# Nanobody against a Chloroflexota response regulator: interface notes

The target was a response regulator transcription factor from a Chloroflexota bacterium; the chain used here may be one domain of it. Response regulators are the output half of bacterial two-component signalling, in which a sensor kinase passes on a phosphate group.

Target sequence: MGRVKDHHAAVRSRAGPVRVLIVEDVADLRDFYAILLREEGYECACATDGSDALRWLSWDPDVILLDLMMPVMDGYEFYARFRDLPGEHPPVIVVSAVAPRRTELPGVHATLPKPFEFTQLLHRVAAATHAAAAS

The starting design was a nanobody, a single antibody domain that binds mainly through three loops, CDR1, CDR2 and CDR3.

Starting binder sequence: QVQLVESGGGLVQPGGSLRLSCAASGITGRVLITGWYRQAPGKQRELVARSTSDGSTKYADSVKGRFTISRDNDKSTVYLQMNSLKPEDTAVYYCNIEWLRSGSSILYTSWGQGTQVTVSS

Residues are numbered sequentially along each chain, not by an antibody scheme. Structures and outcomes alike, whether a gain, a loss or a tie, were computed and never measured.

## How the starting design sat

The nanobody was modelled over a patch made of one target helix (Asp28, Leu29, Phe32, Tyr33, Leu36), the start of another (Phe118) and the loops beside them.

In CDR1, the binder's Arg30 formed a salt bridge with target Asp28, Leu32 lay on Asp28 and Leu29, and Ile33 touched Val26. In CDR2, Arg50 paired with the acidic Asp25 and Asp67, Thr52 met Val26, and Lys58 lay on Met70. CDR3 did the most: Glu98 formed a salt bridge with Lys114, Leu100 reached Phe32, Ile106 covered Glu117, and Leu107 sat among Leu29, Lys114 and Phe116. The backbones of Ser105 and Leu107 also hydrogen-bonded with the backbones of Phe118 and Phe116. Framework residues Tyr37, Arg45, Leu47 and Trp111 filled in around Met69, Ala97 and Val98.

This design was the first baseline. Each mutant below was compared with the baseline of its moment.

## The far end of CDR3

The first mutation was threonine 109 to serine. Thr109 sat late in CDR3, with its side chain against target Lys114. Binding of the binder after threonine 109 to serine was predicted to be better than that of the baseline, so serine 109 was carried forward. The new side chain still rested on Lys114. Serine is threonine without a methyl group, so the likely reason is that a smaller residue suited this spot.

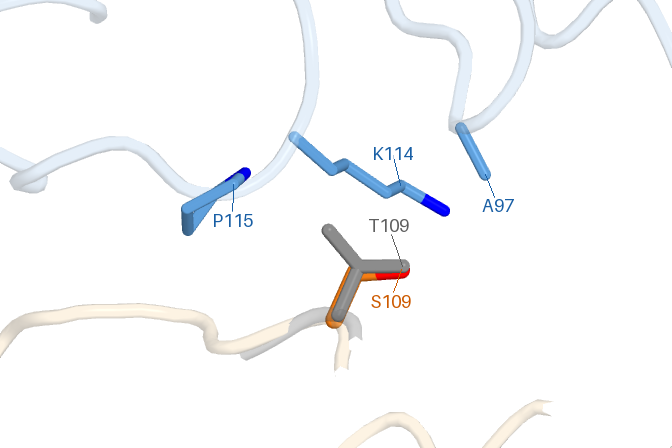
Threonine 109 to serine, with the old side chain in gray, the new one in orange and target residues Ala97, Lys114 and Pro115 in blue. Only one of the repeated predictions is pictured each time, with dashes for its possible hydrogen bonds; some don't hold up in repeat predictions, and the text doesn't count them.

The next mutant changed isoleucine 106 to asparagine. Ile106 was a greasy side chain lying over target Glu117. The asparagine 106 mutant showed poorer predicted binding, and the baseline stayed as it was. Asparagine still touched Glu117, but the backbone hydrogen bond between neighbouring Ser105 and target Phe118 was gone from the model. Replacing a hydrophobic side chain with a polar one probably cost some favorable burial.

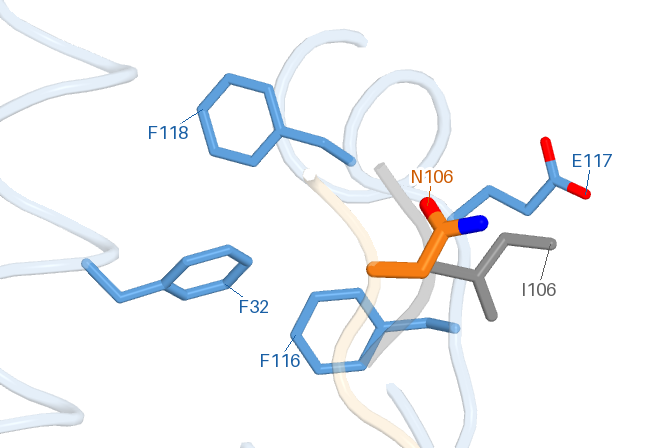
Isoleucine 106 to asparagine, beside target residues Phe32, Phe116, Glu117 and Phe118.

The same position was then changed from isoleucine 106 to aspartate, again replacing the contact with Glu117. Carrying aspartate 106, the binder was probably a weaker binder than the baseline, according to the prediction, and isoleucine was kept. The aspartate side chain gained a hydrogen bond to the backbone of Phe118, and Ser105 and Ser109 picked up contacts with Leu36 and Pro115. Against that, the Ser105 backbone bond to Phe118 was lost, as was a framework contact between Gln44 and Arg101. Aspartate also put a negative charge close to the negative Glu117, and that repulsion is the likeliest cause.

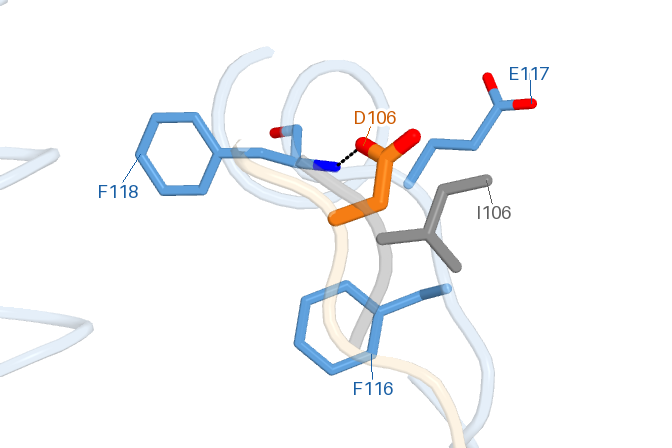
Isoleucine 106 to aspartate, beside target residues Phe116, Glu117 and Phe118.

## CDR2 over the acidic loop and the methionines

Threonine 52 to valine came next. Thr52 lay against target Val26. The valine 52 mutant was predicted to keep its affinity, so the baseline did not change. Valine made the same contact with Val26. The two side chains are nearly the same size and shape, which probably explains the tie; the lost hydroxyl had no listed partner on the target.

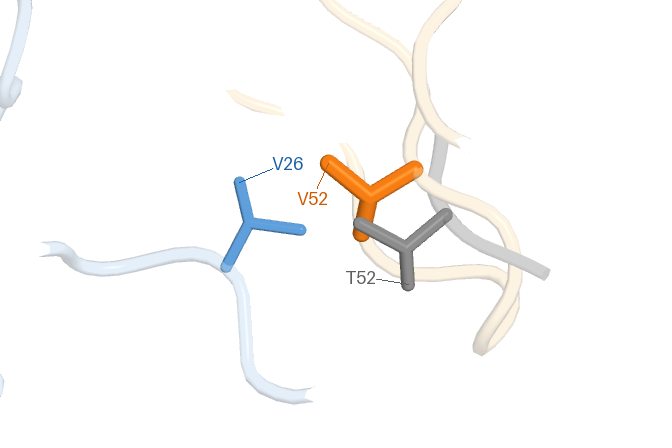
Threonine 52 to valine, beside target residue Val26.

In the following mutant, arginine 50 became aspartate. Arg50 held a salt bridge with target Asp25 and also lay against Val26. With aspartate 50 swapped in, the binder ended up a weaker binder by prediction, and arginine stayed. The salt bridge was gone, and a negative side chain now sat near the negative Asp25. Tyr37 gained a contact with Met69, which evidently did not make up the difference. Turning an attraction between charges into a repulsion is the probable reason.

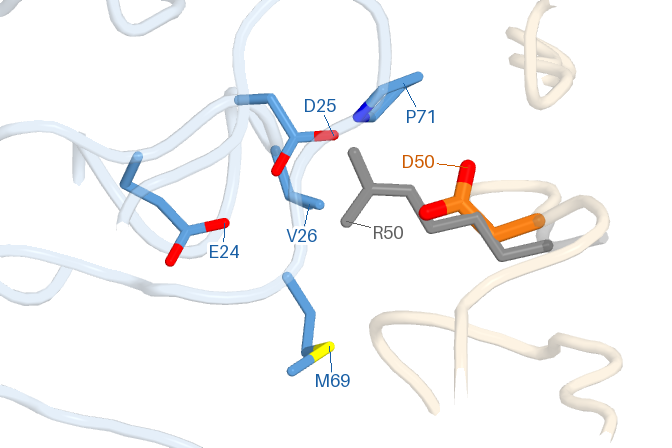
Arginine 50 to aspartate, beside target residues Glu24, Asp25, Val26, Met69 and Pro71.

Position 58 was mutated from lysine to leucine. In the current baseline, Lys58 only grazed target Asp25 and Pro71. Relative to the baseline, lysine 58 to leucine was computed to make the interaction with the target stronger, and leucine 58 joined serine 109 in the new baseline. Leucine lay against Met69, Met70 and Pro71. These are nonpolar residues, so an uncharged, greasy side chain was probably a better match for them than lysine.

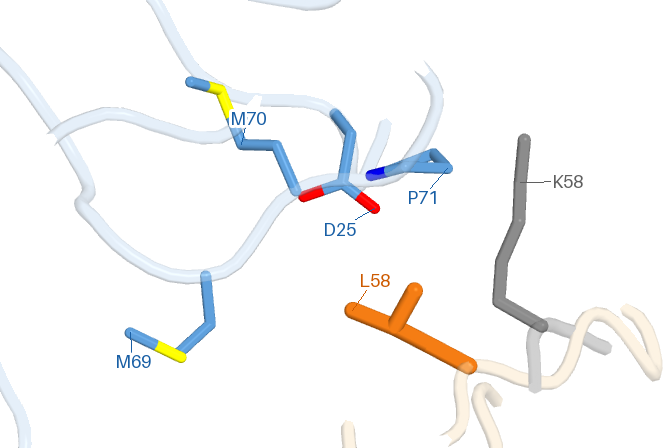
Lysine 58 to leucine, beside target residues Asp25, Met69, Met70 and Pro71.

## CDR3 revisited, with CDR2 and CDR1

Serine 105 to alanine followed. Ser105 offered two links: a side-chain hydrogen bond to target Glu117 and a backbone hydrogen bond with Phe118. Binding of the binder after serine 105 to alanine was predicted to be on par with that of the baseline, which was left unchanged. Alanine cannot make the side-chain bond, but the backbone bond to Phe118 remained. The side-chain bond therefore seems to have contributed little.

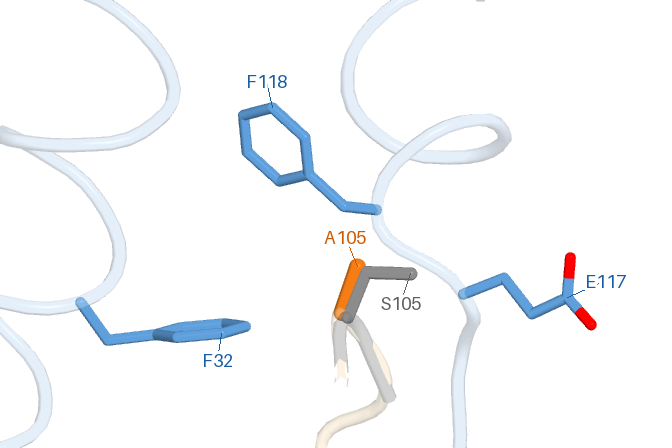
Serine 105 to alanine, beside target residues Phe32, Glu117 and Phe118.

The next mutant carried two mutations, leucine 58 to phenylalanine and isoleucine 106 to asparagine. Leu58 was covering Met69, Met70 and Pro71, and Ile106 was touching Glu117. The double mutant showed much poorer predicted binding, and neither mutation was kept. Phenylalanine 58 retained only the contact with Pro71. Asparagine 106 still met Glu117 and its side chain bonded to the backbone of Phe118, but the Ser105 backbone bond was lost again. Asparagine 106 had already been unfavorable alone, in an earlier baseline; phenylalanine 58 may have added to the loss by giving up the methionines, though it was never tried by itself.

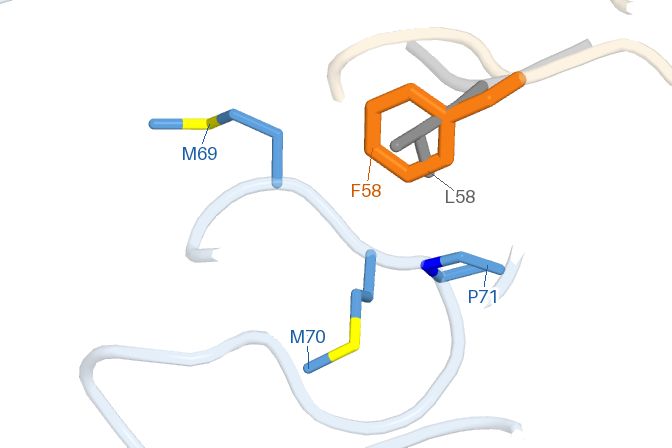
Leucine 58 to phenylalanine, beside target residues Met69, Met70 and Pro71.

Another double mutant combined leucine 32 to tyrosine with serine 109 to glycine. Leu32, in CDR1, lay on target Asp28 and Leu29, while Ser109 touched Lys114 and Pro115. Carrying both mutations, the binder was probably a weaker binder than the baseline, again by prediction, so both were dropped. Tyrosine 32 kept contact with Asp28 and Leu29, and glycine 109, having no side chain, only brushed Lys114 and Pro115. The contacts do not show which mutation was responsible.

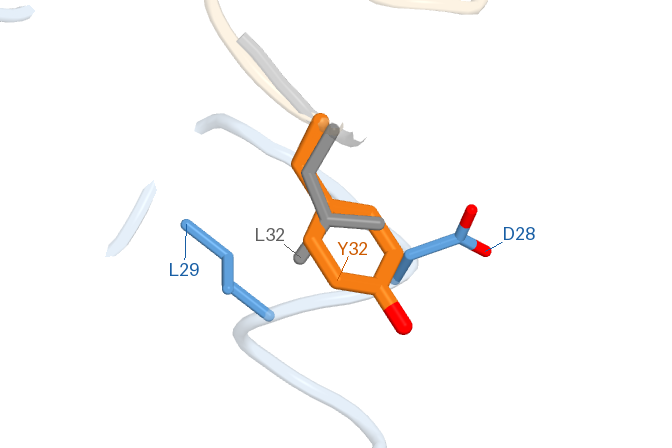
Leucine 32 to tyrosine, beside target residues Asp28 and Leu29.

## The core of CDR3

Leucine 107 to phenylalanine altered a central residue. Leu107 sat among target Leu29, Lys114 and Phe116, with its backbone hydrogen-bonded to Phe116. The phenylalanine 107 mutant was predicted to lose a great deal of affinity, and leucine was retained. Every one of those contacts was still listed, backbone bond included, so they do not explain the drop. One possibility is that the bulkier aromatic ring fitted poorly in a space that suited leucine.

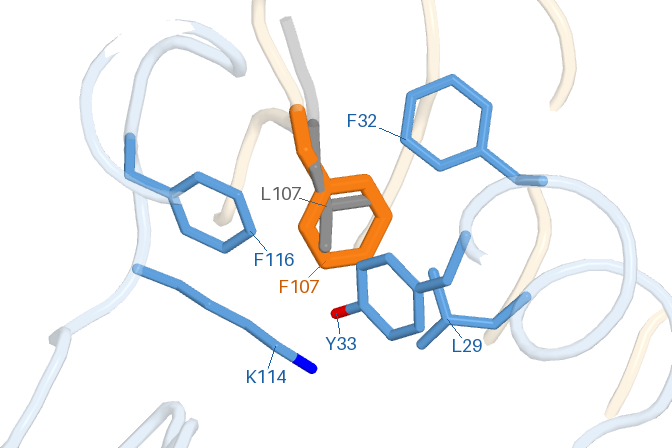
Leucine 107 to phenylalanine, beside target residues Leu29, Phe32, Tyr33, Lys114 and Phe116.

Glutamate 98 to tyrosine came next. Glu98 formed a salt bridge with target Lys114. With tyrosine 98 swapped in, the binder ended up a much weaker binder by prediction, and glutamate stayed. The model could not place the mutant reliably, so no new contacts can be read from it. Tyrosine has no negative charge to offer Lys114, and losing that pairing probably mattered.

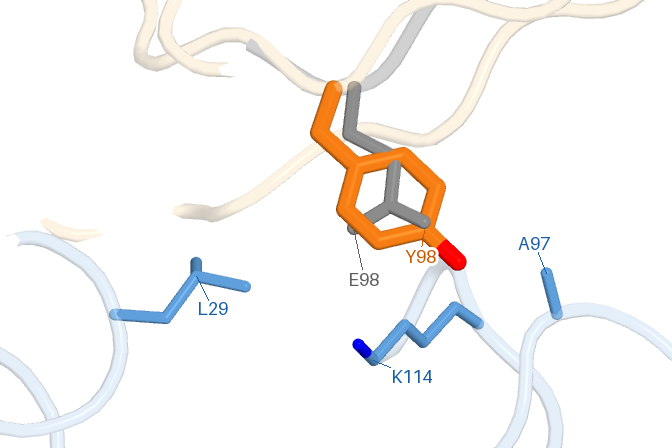
Glutamate 98 to tyrosine, beside target residues Leu29, Ala97 and Lys114.

The mutation after that was serine 109 to aspartate. Ser109 was small and lay against Lys114 and Pro115. Relative to the baseline, serine 109 to aspartate was computed to make the interaction with the target much weaker, and serine was kept. Aspartate still touched Lys114 but no longer Pro115. A negative charge near a lysine would usually be expected to help, so the contacts leave the size of this loss unexplained.

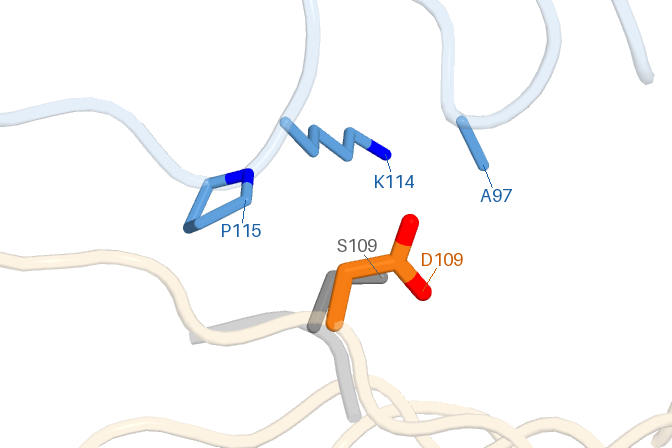
Serine 109 to aspartate, beside target residues Ala97, Lys114 and Pro115.

A further double mutant paired leucine 100 to methionine with serine 109 to tyrosine. Leu100 reached target Phe32, and Ser109 held its place by Lys114 and Pro115. Binding of the binder after these two mutations was predicted to be far worse than that of the baseline, and neither went forward. Methionine 100 still met Phe32, and tyrosine 109 touched Ala97 as well as Lys114 and Pro115. Nearby, though, the backbone bonds of Ser105 and Leu107 and the contact of Ile106 with Glu117 all disappeared. A bulky tyrosine may have pushed the loop out of place, but the two mutations were not separated.

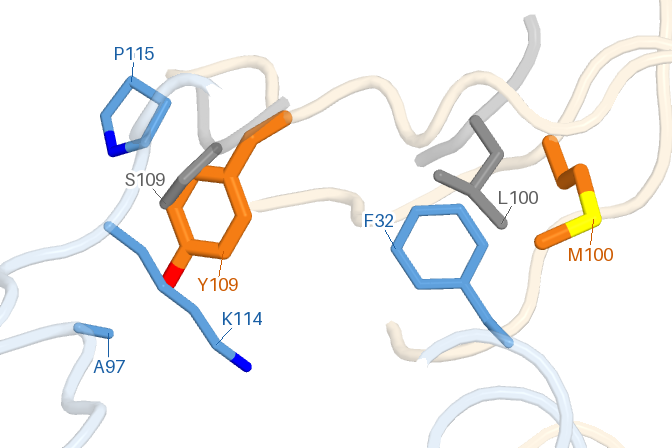
Serine 109 to tyrosine and leucine 100 to methionine, beside target residues Phe32, Ala97, Lys114 and Pro115.

## CDR1 and CDR2 alongside position 109

Threonine 52 to methionine was combined with serine 109 to glutamine. Thr52 rested on target Val26, and Ser109 on Lys114 and Pro115. The double mutant showed much poorer predicted binding, and the baseline stood. Its modelled placement was too uncertain to give contacts for either residue. Both new side chains are longer than the old ones, which may have been hard to accommodate, but the blame cannot be divided.

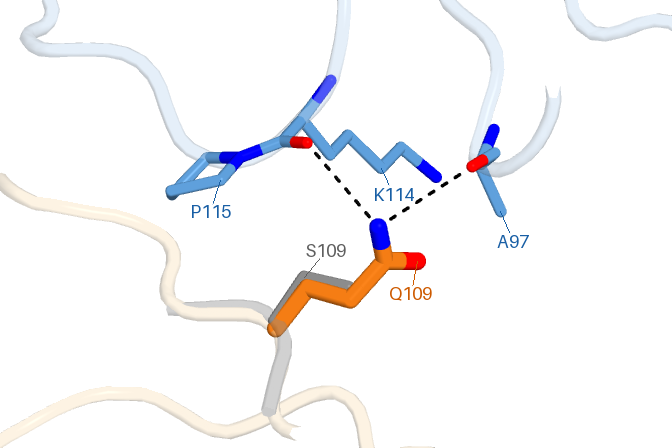
Serine 109 to glutamine, beside target residues Ala97, Lys114 and Pro115.

The next pair was isoleucine 33 to tyrosine and serine 109 to glycine. Ile33, in CDR1, touched target Val26; Ser109 still lay by Lys114 and Pro115. Carrying both mutations, the binder was probably a stronger binder than the baseline, on the computed evidence, and both were carried forward. Tyrosine 33 kept the contact with Val26, glycine 109 barely reached Pro115, and Arg30 now lay more closely on Asp28. Tyrosine's larger aromatic surface may have helped beside Val26, but the gain belongs to the pair.

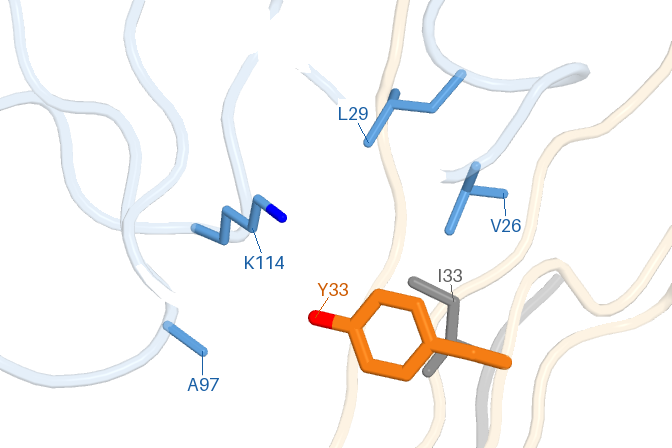
Isoleucine 33 to tyrosine, beside target residues Val26, Leu29, Ala97 and Lys114.

Leucine 58 to lysine then put the original residue back into the improved background. Leu58 was covering Met69, Met70 and Pro71. The lysine 58 mutant was predicted to lose a great deal of affinity, and leucine stayed. Lysine only skimmed Asp25 and Pro71, and the methionine contacts were gone. This mirrors the earlier change in the other direction and again suggests that a nonpolar side chain suited this patch.

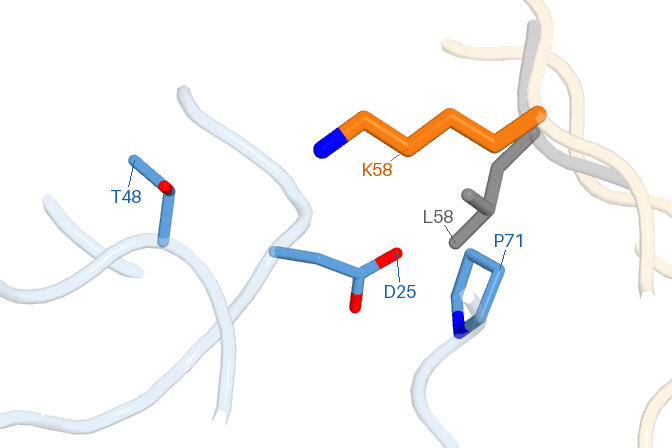
Leucine 58 to lysine, with the old binder laid onto the new pose, beside target residues Asp25, Thr48 and Pro71.

## The best design

The best design carried tyrosine 33, leucine 58 and glycine 109, and was predicted to bind far better than the starting design. Its modelled interface was confident.

Final binder sequence: QVQLVESGGGLVQPGGSLRLSCAASGITGRVLYTGWYRQAPGKQRELVARSTSDGSTLYADSVKGRFTISRDNDKSTVYLQMNSLKPEDTAVYYCNIEWLRSGSSILYGSWGQGTQVTVSS

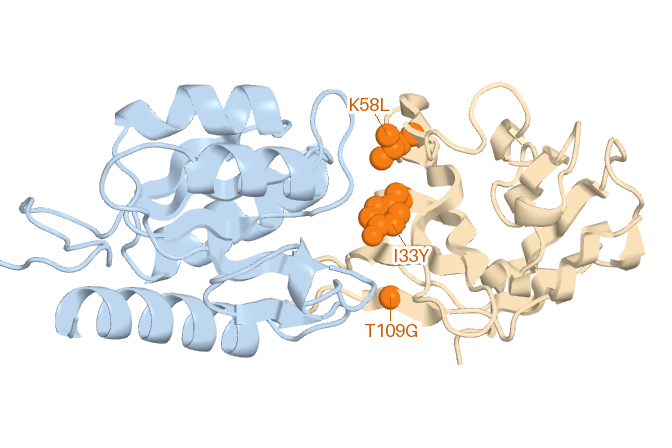
The whole final complex, with the target in pale blue, the binder in pale orange and the side chains that differ from the start as orange spheres.

## What this target wanted from a binder

The predictions favored matching charge at two points. Position 50 called for a positive side chain facing Asp25, and position 98 for a negative one facing Lys114; aspartate 50 and tyrosine 98 both fared worse. Arg30, paired with Asp28, fits the same pattern but was never varied.

Position 58 favored leucine over Met69, Met70 and Pro71. Lysine was worse in two backgrounds, and phenylalanine looked unpromising, though only in company with asparagine 106. Position 106 favored isoleucine over polar or acidic replacements beside Glu117, and position 107 favored leucine over phenylalanine.

Position 109 favored something small. Serine beat threonine, and glycine was part of one better pair and one worse pair. Aspartate was clearly unfavorable alone, while tyrosine and glutamine failed only in combinations.

Some positions were more forgiving. Valine did as well as threonine at 52, and alanine as well as serine at 105, where the backbone bond to Phe118 persisted. In CDR1, tyrosine at 33 looked promising and tyrosine at 32 doubtful, but each was tested only together with glycine 109.

The predictions therefore favored keeping the charge pairs, covering the methionine patch with leucine, and avoiding acids near Asp25 or Glu117 and bulk at the far end of CDR3.